The target, a cupin domain-containing protein from Gammaproteobacteria, poses a problem of mixed chemistry. Its site spreads over strands and loops where charged side chains lie among leucines and exposed backbone, so a binder must cover greasy surface without leaving polar groups stranded.

Target sequence: MNLHADRSQLAVVRSHELPWLPSPLAGVDRRPLERLGGEVALATSIVRYAPGSHFSRHRHDLGEEFLVLEGTFSDEHGDYPAGSYVRNPPGSEHSPFSRDGCLLFVKLRQMAPADRELVCVRPSGKSWPEGDLEPISRRPLWARADIRVDLERWSAGATGTIGSSGGGAEWLLLEGSLGATSDGLASHQSMTAGTWVRDPQAQLGALTSATGALLWVKRGHLPEEGGAPPIET

The binder is a nanobody, numbered sequentially along its chain, and it starts as: EVQLVESGGGLVQAGESLRLSCAASGSISRYPFVGWYRQPPGKQREGVAAIFGGDGATYAESVKGRFAISKANAKNTVYLQMNSLRPEDTAVYYCKVGRIGEEYWGQGTQVTVSS

Here is the predicted structure of the unmutated complex.
């Protein structure tokens, strides 16, 4: 099934409004956000593991990148509490499980074929800067060339942009809210936790967070025009 | 920061019910993840039930249909209703709440189910 398959186009999905779809693995459900192809597809999804779930060893063709949103994800290499960011490069293998249950934001088959970098960044535990001094703060999770992945915190009342002129921006609202500063796309007037946005051309413009917000943000990876390769270069 | 205190454990006979409570020292409405876990004698801690993902409850297969988790934000309390208890449900039961970058556990409450 193709879903938002033209990655040069704006997509806004309120993932919390999507039904949970069963996966081939018992105890794992999905809320698809973007998908190009069939069973072996480029995919971005919210994934839910039931408590006590476990799965056989499997291999990540073209890689797997994820953020733990809630609960704890585990494999034979360790435990990844909420806030953990992981990149499993092409050809890597693991046997995942979740004793607690967990919710993940997962991107599959989007890495460069020659990528061999295993990444694991656990939550820092440090406080964010005071909002008066730094209304929008970033914590780097990963970067390569022009592509960056960050956690980004907006204090209440902060105004700014997420979009980029080169390679666009993709983001997931983890906590709080964002809305248009001026009259923008009406369906994006108020975005809450669970909203996923892919904005290759900076169409959303300036945003304001009335409540404060926490985001996962990836910049620089999106094509400017349709037909471009769907993977990181 | 929040502290969690479990209560409602005890000794019961097989087939009986218990209701566990997990009282929080502060607001739990800001913790989208809440869950109950248990550690049977001589075994690793295992998940029992959780509420996360903005959705209803999820359960371990061994307790489905018998246990029910609920979250009472107004009371800052998470509950586990345990019906049709079996000797294999004997364990220390723990509650957990969490959000990105934070998780908190209770100290546990003993549940013993005699045959």
């Amino acid at each position: 099934m193709n879903l938002h398959a033209d990655r040069s186009q704006l997509a806004v999905v309120r993932s919390h409004e999507l039904p949970w779809l069963p996966s081939p693995l018992a105890g794992v459900d999905r809320r698809p956000l973007e998908r190009l192809g069939g069973e072996v597809a480029l995919a971005t999804s919210i994934v839910r593991y039931a408590p006590g779930s476990h799965f056989s060893r499997h291999r990540h063709d073209l890689g797997e990148e994820f953020l733990v949103l809630e609960g704890t994800f585990s494999d034979e290499h360790g435990d990844y509490p909420a806030g953990s960011y992981v990149r499993n490069p092409p050809g890597s293998e693991h046997s995942p499980f979740s004793r607690d249950g967990c919710l993940l934001f997962v991107k599959l088959r989007q890495m460069a074929p020659a990528d061999r970098e295993l990444v694991c960044v656990r939550p820092s535990g440090k406080s964010w800067p005071e909002g008066d001094l730094e209304p929008i703060s970033r914590r780097p999770l990963w970067a390569r060339a022009d592509i960056r992945v960050d956690l980004e915190r907006w204090s209440a009342g902060a105004t700014g942009t997420i979009g980029s002129s080169g390679g666009g921006a993709e983001w997931l609202l983890l906590e709080g809210s964002l809305g248009a500063t001026s009259d923008g796309l009406a369906s994006h007037q108020s975005m809450t936790a669970g909203t996923w946005v892919r904005d290759p051309q900076a169409q959303l413009g300036a945003l304001t967070s009335a409540t404060g917000a926490l985001l996962w943000v990836k910049r620089g990876h999106l094509p400017e025009e349709g037909g471009a390769p769907p993977i990181e270069t | 920061e929040v502290q969690l205190v479990e209560s409602g454990g005890g000794l019961v006979q097989a087939g009986e019910s218990l209701r566990l409570s997990c009282a929080a020292s502060g607001s739990i409405s800001r913790y989208p993840f809440v869950g109950w876990y248990r550690q049977p004698p001589g075994k690793q801690r295992e998940g029992v039930a959780a509420i996360f993902g903005g959705d209803g409850a999820t359960y371990a297969e061994s307790v489905k249909g018998r246990f029910a988790i609920s979250k009472a934000n107004a009371k800052n309390t998470v509950y586990l209703q345990m019906n049709s208890l079996r000797p294999e449900d004997t364990a220390v039961y723990y509650c957990k709440v969490g959000r990105i970058g934070e998780e908190y556990w209770g100290q546990g409450t003993q549940v013993t189910v005699s045959s």

Nothing here is measured in a lab: the structures are predicted, and every outcome is judged by a model's score for the interface. Each design adds one mutation to the parent sequence, the best binder so far.

Problem: The binder's Thr58, in CDR2, rests against the target's Pro51. What does T58S do?

Solution: T58S is predicted to be helpful and enters the parent sequence. Serine keeps the hydroxyl, drops a methyl group and still meets Pro51, so the contacts do not explain the gain.

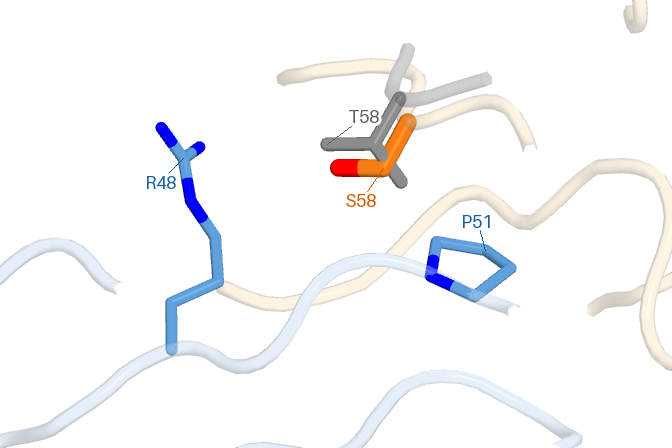
T58S is shown near the target's Arg48 and Pro51, with the old side chain gray, the new one orange and target residues blue. Dashes in these pictures mark polar contacts in a single prediction; the text goes by what most predictions agree on, which may be fewer bonds.

Problem: The binder's Gly56, also in CDR2, has no steady contact with the target. How does G56S fare?

Solution: Predicted binding is stronger, and G56S is carried forward. The serine only grazes the target's Trp20 and Arg48. It may offer them a small polar partner, or make the loop less flexible than glycine does.

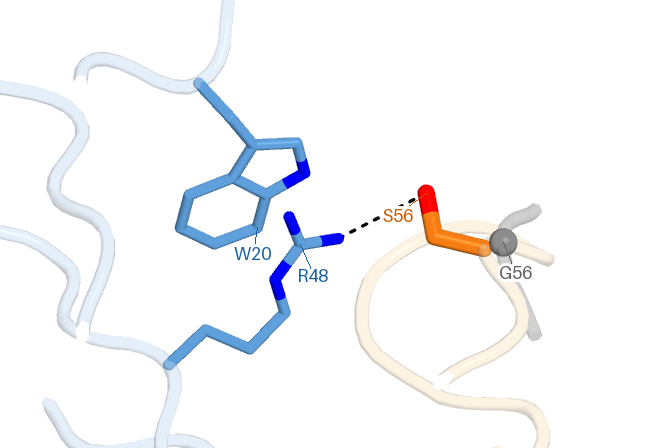
G56S is shown with the target's Trp20 and Arg48.

Problem: In CDR3, the binder's Ile100 lies against the target's Leu69, Ala82, Gly83, Leu174 and Leu214. What follows from I100V?

Solution: I100V is expected to hurt, so isoleucine stays. Valine, one carbon shorter, loses Ala82 and Leu174 and probably covers this hydrophobic patch less completely.

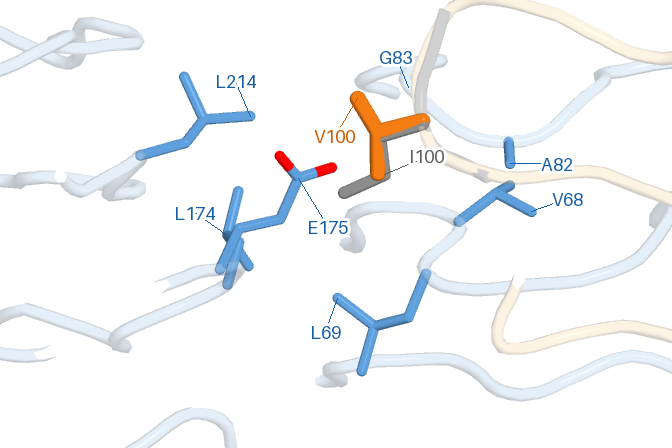
I100V is shown among target residues including Leu69, Ala82, Leu174 and Leu214.

Problem: The binder's Phe52, in CDR2, touches the target's Arg48, Glu70, Gly101, Cys102 and Leu103. What happens with F52N?

Solution: F52N is far inferior by the score and is discarded. The model cannot place the binder reliably, leaving no new contacts to read. A small polar amide is probably a poor cover for the nonpolar surface beneath the ring.

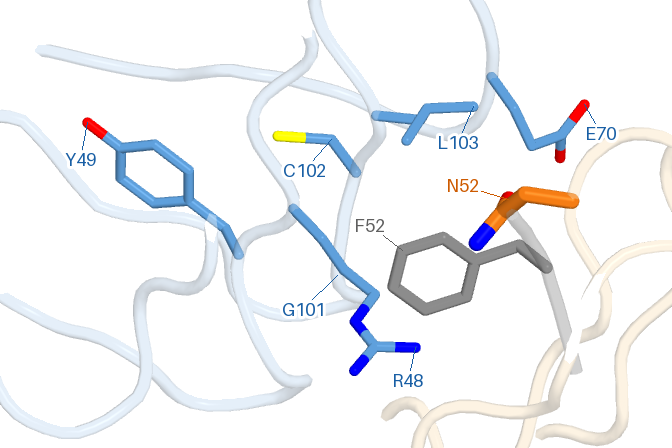
F52N is shown with the target's Arg48, Glu70, Cys102 and Leu103.

Problem: Histidine offers a smaller ring with polar nitrogens. How does F52H compare with the parent sequence?

Solution: Predicted binding is weaker, and Phe52 remains. Histidine still touches the target's Arg48, Cys102 and Leu103 and hydrogen-bonds to Glu70, but loses Gly101. Elsewhere, the binder's Ser56 and Ser58 gain contacts while its Phe33 leaves the target's Asp100. The new bonds may not repay the cost of burying a polar ring.

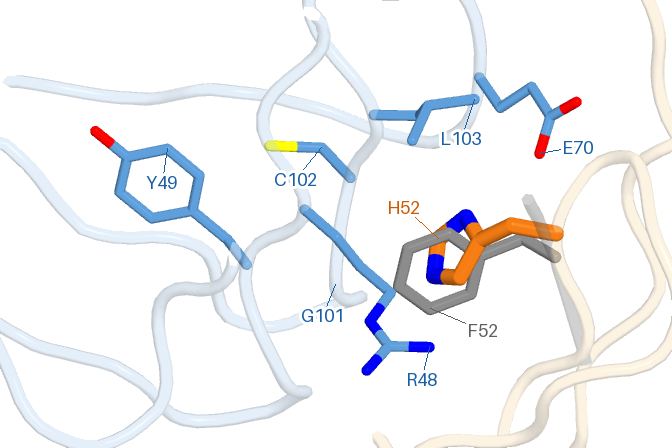
F52H is shown with the target's Arg48, Glu70, Cys102 and Leu103.

Problem: What comes of I100A, which cuts the CDR3 side chain to a methyl group?

Solution: I100A is predicted to be harmful and is dropped. Alanine reaches only the target's Ala82, giving up Gly83 and all three leucines. The binder's Ser56 gains a hydrogen bond to the target's Trp20, among other shifts, but these apparently cannot replace the lost hydrophobic contact.

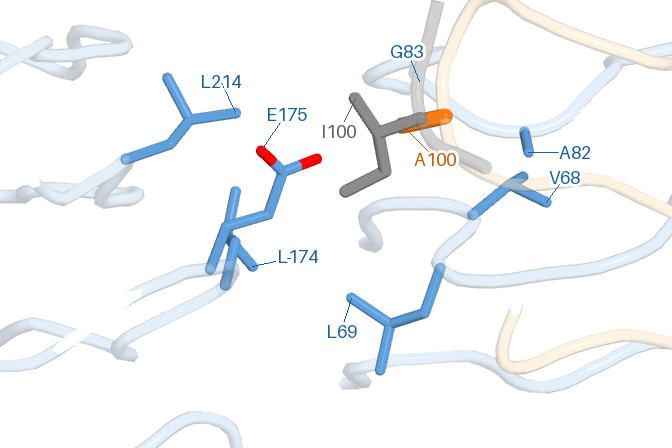
I100A is shown with the target's Leu69, Ala82, Leu174 and Leu214.

Problem: The backbone of the binder's Gly53, in CDR2, hydrogen-bonds to the target's Glu70. What is the effect of G53A?

Solution: G53A is superior by the score and joins the parent sequence. The backbone bond survives, and the binder's Phe33 loses contact with the target's Asp100. No new contact explains the gain, though alanine may steady the loop in its bonding conformation.

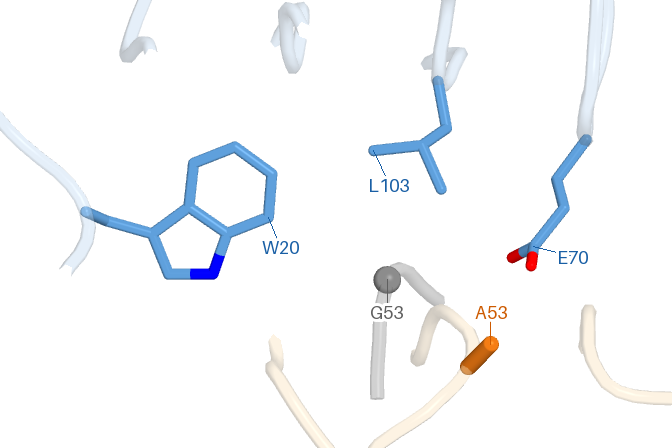
G53A is shown with the target's Trp20, Glu70 and Leu103.

Problem: F52L swaps the aromatic ring in CDR2 for a branched aliphatic side chain. Does it help or hurt?

Solution: F52L is expected to help and is kept. Leucine retains only the target's Arg48 and Cys102, while the binder's neighboring Ala53 now meets the target's Leu103. A compact nonpolar group may let the loop settle better, so a longer list of contacts need not mean a better fit.

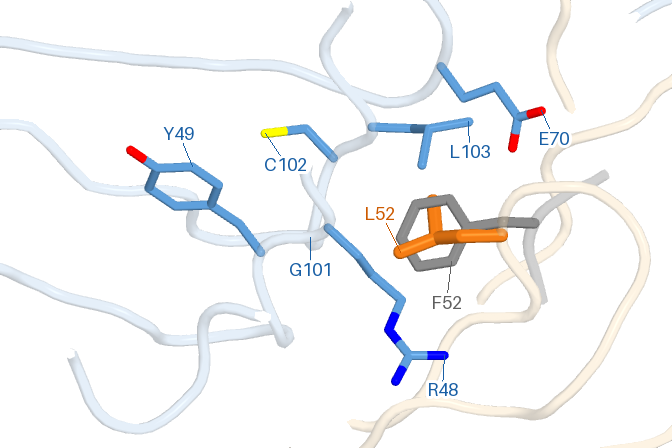
F52L is shown with the target's Arg48, Cys102 and Leu103.

Problem: What does L52Y, which brings a ring tipped with a hydroxyl, do here?

Solution: Predicted binding is much weaker, so leucine stays. Tyrosine regains phenylalanine's contacts and hydrogen-bonds to the backbone of the target's Tyr49 and Cys102, while the binder's Ala53 leaves Leu103 for the target's His16. The contacts alone do not explain so large a loss. The extra length and polarity may force the loop out of place.

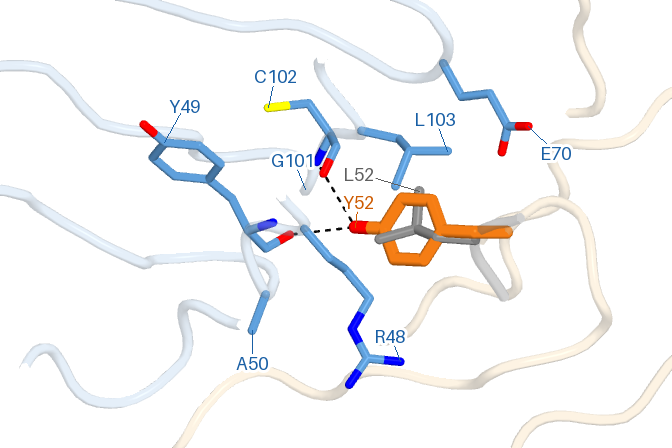
L52Y is shown with the target's Arg48, Tyr49, Cys102 and Leu103.

Problem: The binder's Lys96, in CDR3, forms a salt bridge with the target's Asp100. How does K96F turn out?

Solution: K96F is predicted to be very harmful and is rejected. No dependable binding arrangement emerges. Phenylalanine cannot pair with a carboxylate, so the lost salt bridge is a likely cause, although the ring's bulk could also matter.

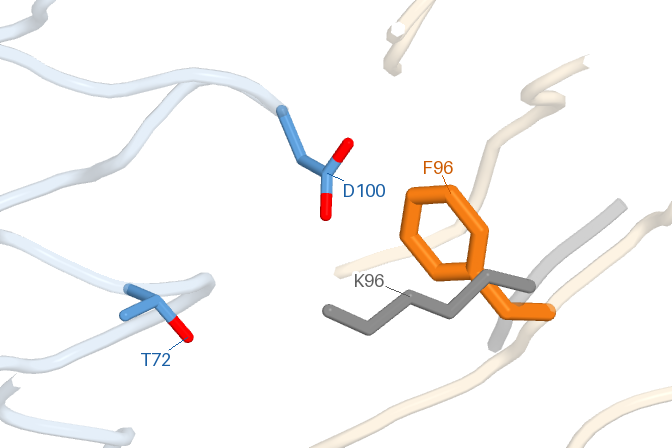
K96F is shown with the target's Thr72 and Asp100.

Problem: In CDR1, the binder's Phe33 lies over the target's Glu70 and Gly71. What results from F33N?

Solution: F33N is expected to hurt badly, and Phe33 is retained. The binder's position becomes uncertain. Glycine leaves the target's backbone exposed, and a broad ring probably covers it in a way that a short amide cannot.

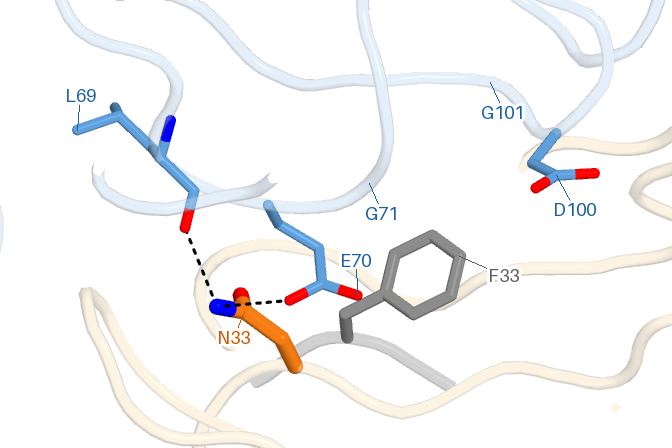
F33N is shown with the target's Glu70, Gly71 and Asp100.

Problem: In the present parent sequence, Ile100 contacts the target's Ala82, Gly83, Leu174 and Leu214. What about I100T?

Solution: I100T is far inferior by the score and is set aside. The model finds no trustworthy fit. Threonine is shaped like valine but carries a hydroxyl, so it likely adds unwelcome polarity to a shortfall in size.

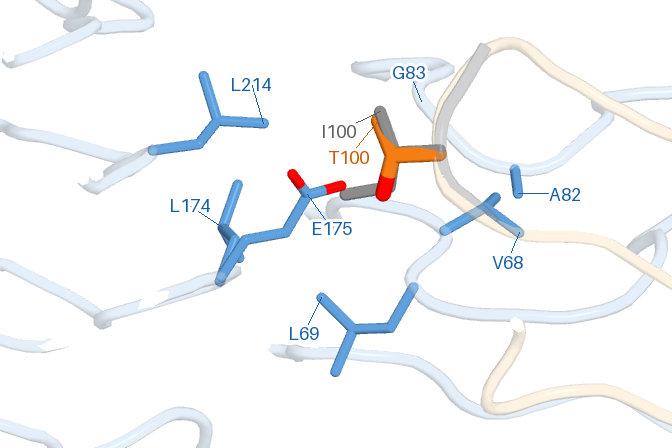
I100T is shown with the target's Ala82, Gly83, Leu174 and Leu214.

Problem: F33Y adds a hydroxyl to the CDR1 ring. How does the design respond?

Solution: F33Y is predicted to be harmless, but with no clear gain it is not adopted. Tyrosine keeps the contacts with the target's Glu70 and Gly71 and adds a hydrogen bond to the backbone of its Asp100. The ring seems to be what counts, and the new bond may merely replace one to water.

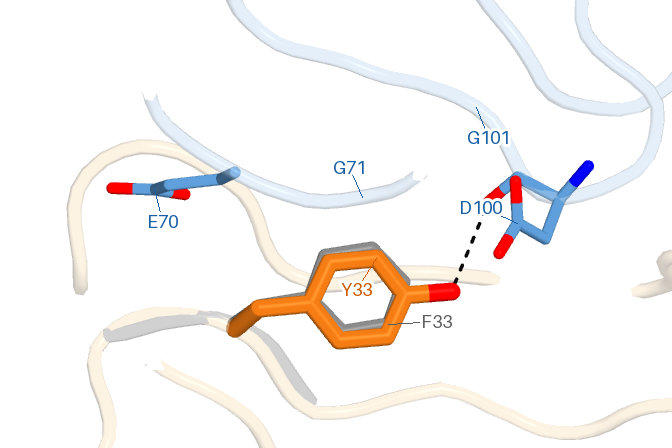
F33Y is shown with the target's Glu70, Gly71 and Asp100.

Problem: What happens when I100Y puts a large aromatic side chain into CDR3?

Solution: Predicted binding is far weaker, and the parent sequence stands. Tyrosine adds the target's Leu67, Leu69 and Leu151 but loses Ala82. In the binder's framework, Ala60 leaves the target's Pro51 and Tyr37 meets its Asp100. The ring may shift the whole binder, or bury its hydroxyl among leucines.

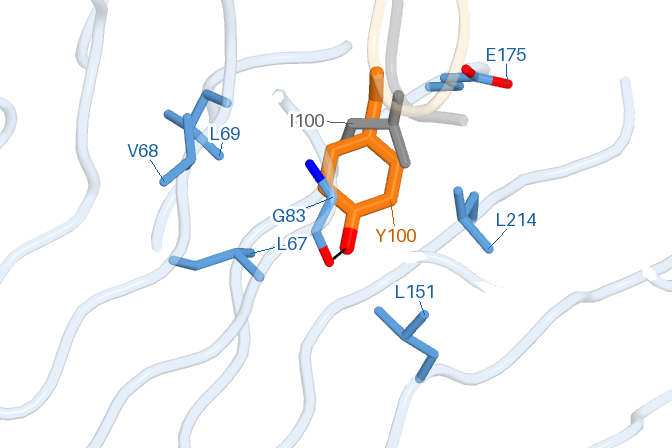
I100Y is shown with the target's Leu67, Leu69, Leu151 and Leu214.

Problem: The binder's Ala53 bonds through its backbone to the target's Glu70 and touches Leu103. What does A53R do?

Solution: A53R is predicted to be strongly harmful and is not kept. The model cannot settle on a placement. Although Glu70 offers an opposite charge, arginine may be too large here, and the target's nearby Arg31 could repel it.

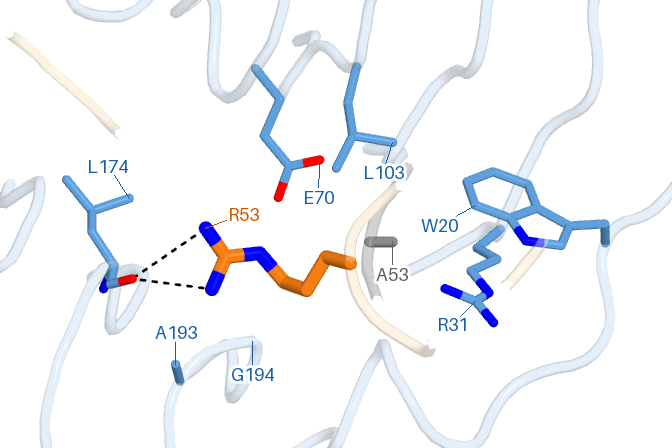
A53R is shown with the target's Trp20, Arg31, Glu70 and Leu103.

The best design overall combines T58S, G56S, G53A and F52L, all in CDR2. It is far superior to the start by the score, and its interface is modelled with confidence.

Final sequence: EVQLVESGGGLVQAGESLRLSCAASGSISRYPFVGWYRQPPGKQREGVAAILAGDSASYAESVKGRFAISKANAKNTVYLQMNSLRPEDTAVYYCKVGRIGEEYWGQGTQVTVSS

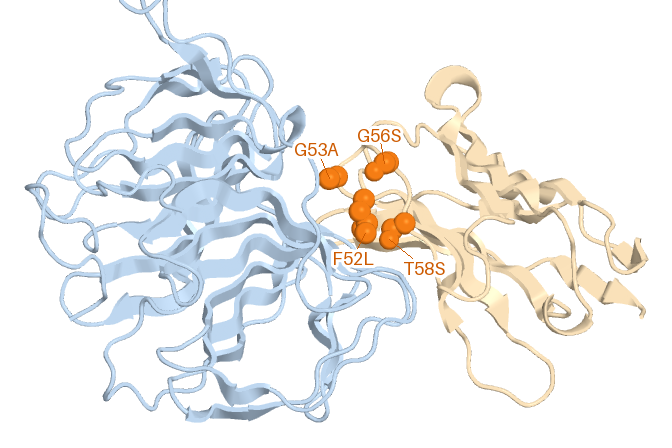
The whole final complex has the target in pale blue, the binder in pale orange and the side chains that differ from the start as orange spheres.

For this target, the predictions favor isoleucine at binder position 100 against the target's Leu174 and Leu214, Lys96 paired with the target's Asp100, and an aromatic ring at binder position 33 over the target's Glu70 and Gly71. Backbone hydrogen bonds from the binder's Gly47, Ala53 and Gly101 reach the target's Arg99, Glu70 and Ala82, respectively.

In CDR2, they favor compact side chains: leucine at 52, alanine at 53, and serines at 56 and 58, which finish hydrogen-bonded to the target's Arg48 and touching its Ala50, respectively. They argue against polar groups at binder position 52, a long charged side chain at 53, shrinking or enlarging Ile100, and giving up the ring at 33 or the charge at 96.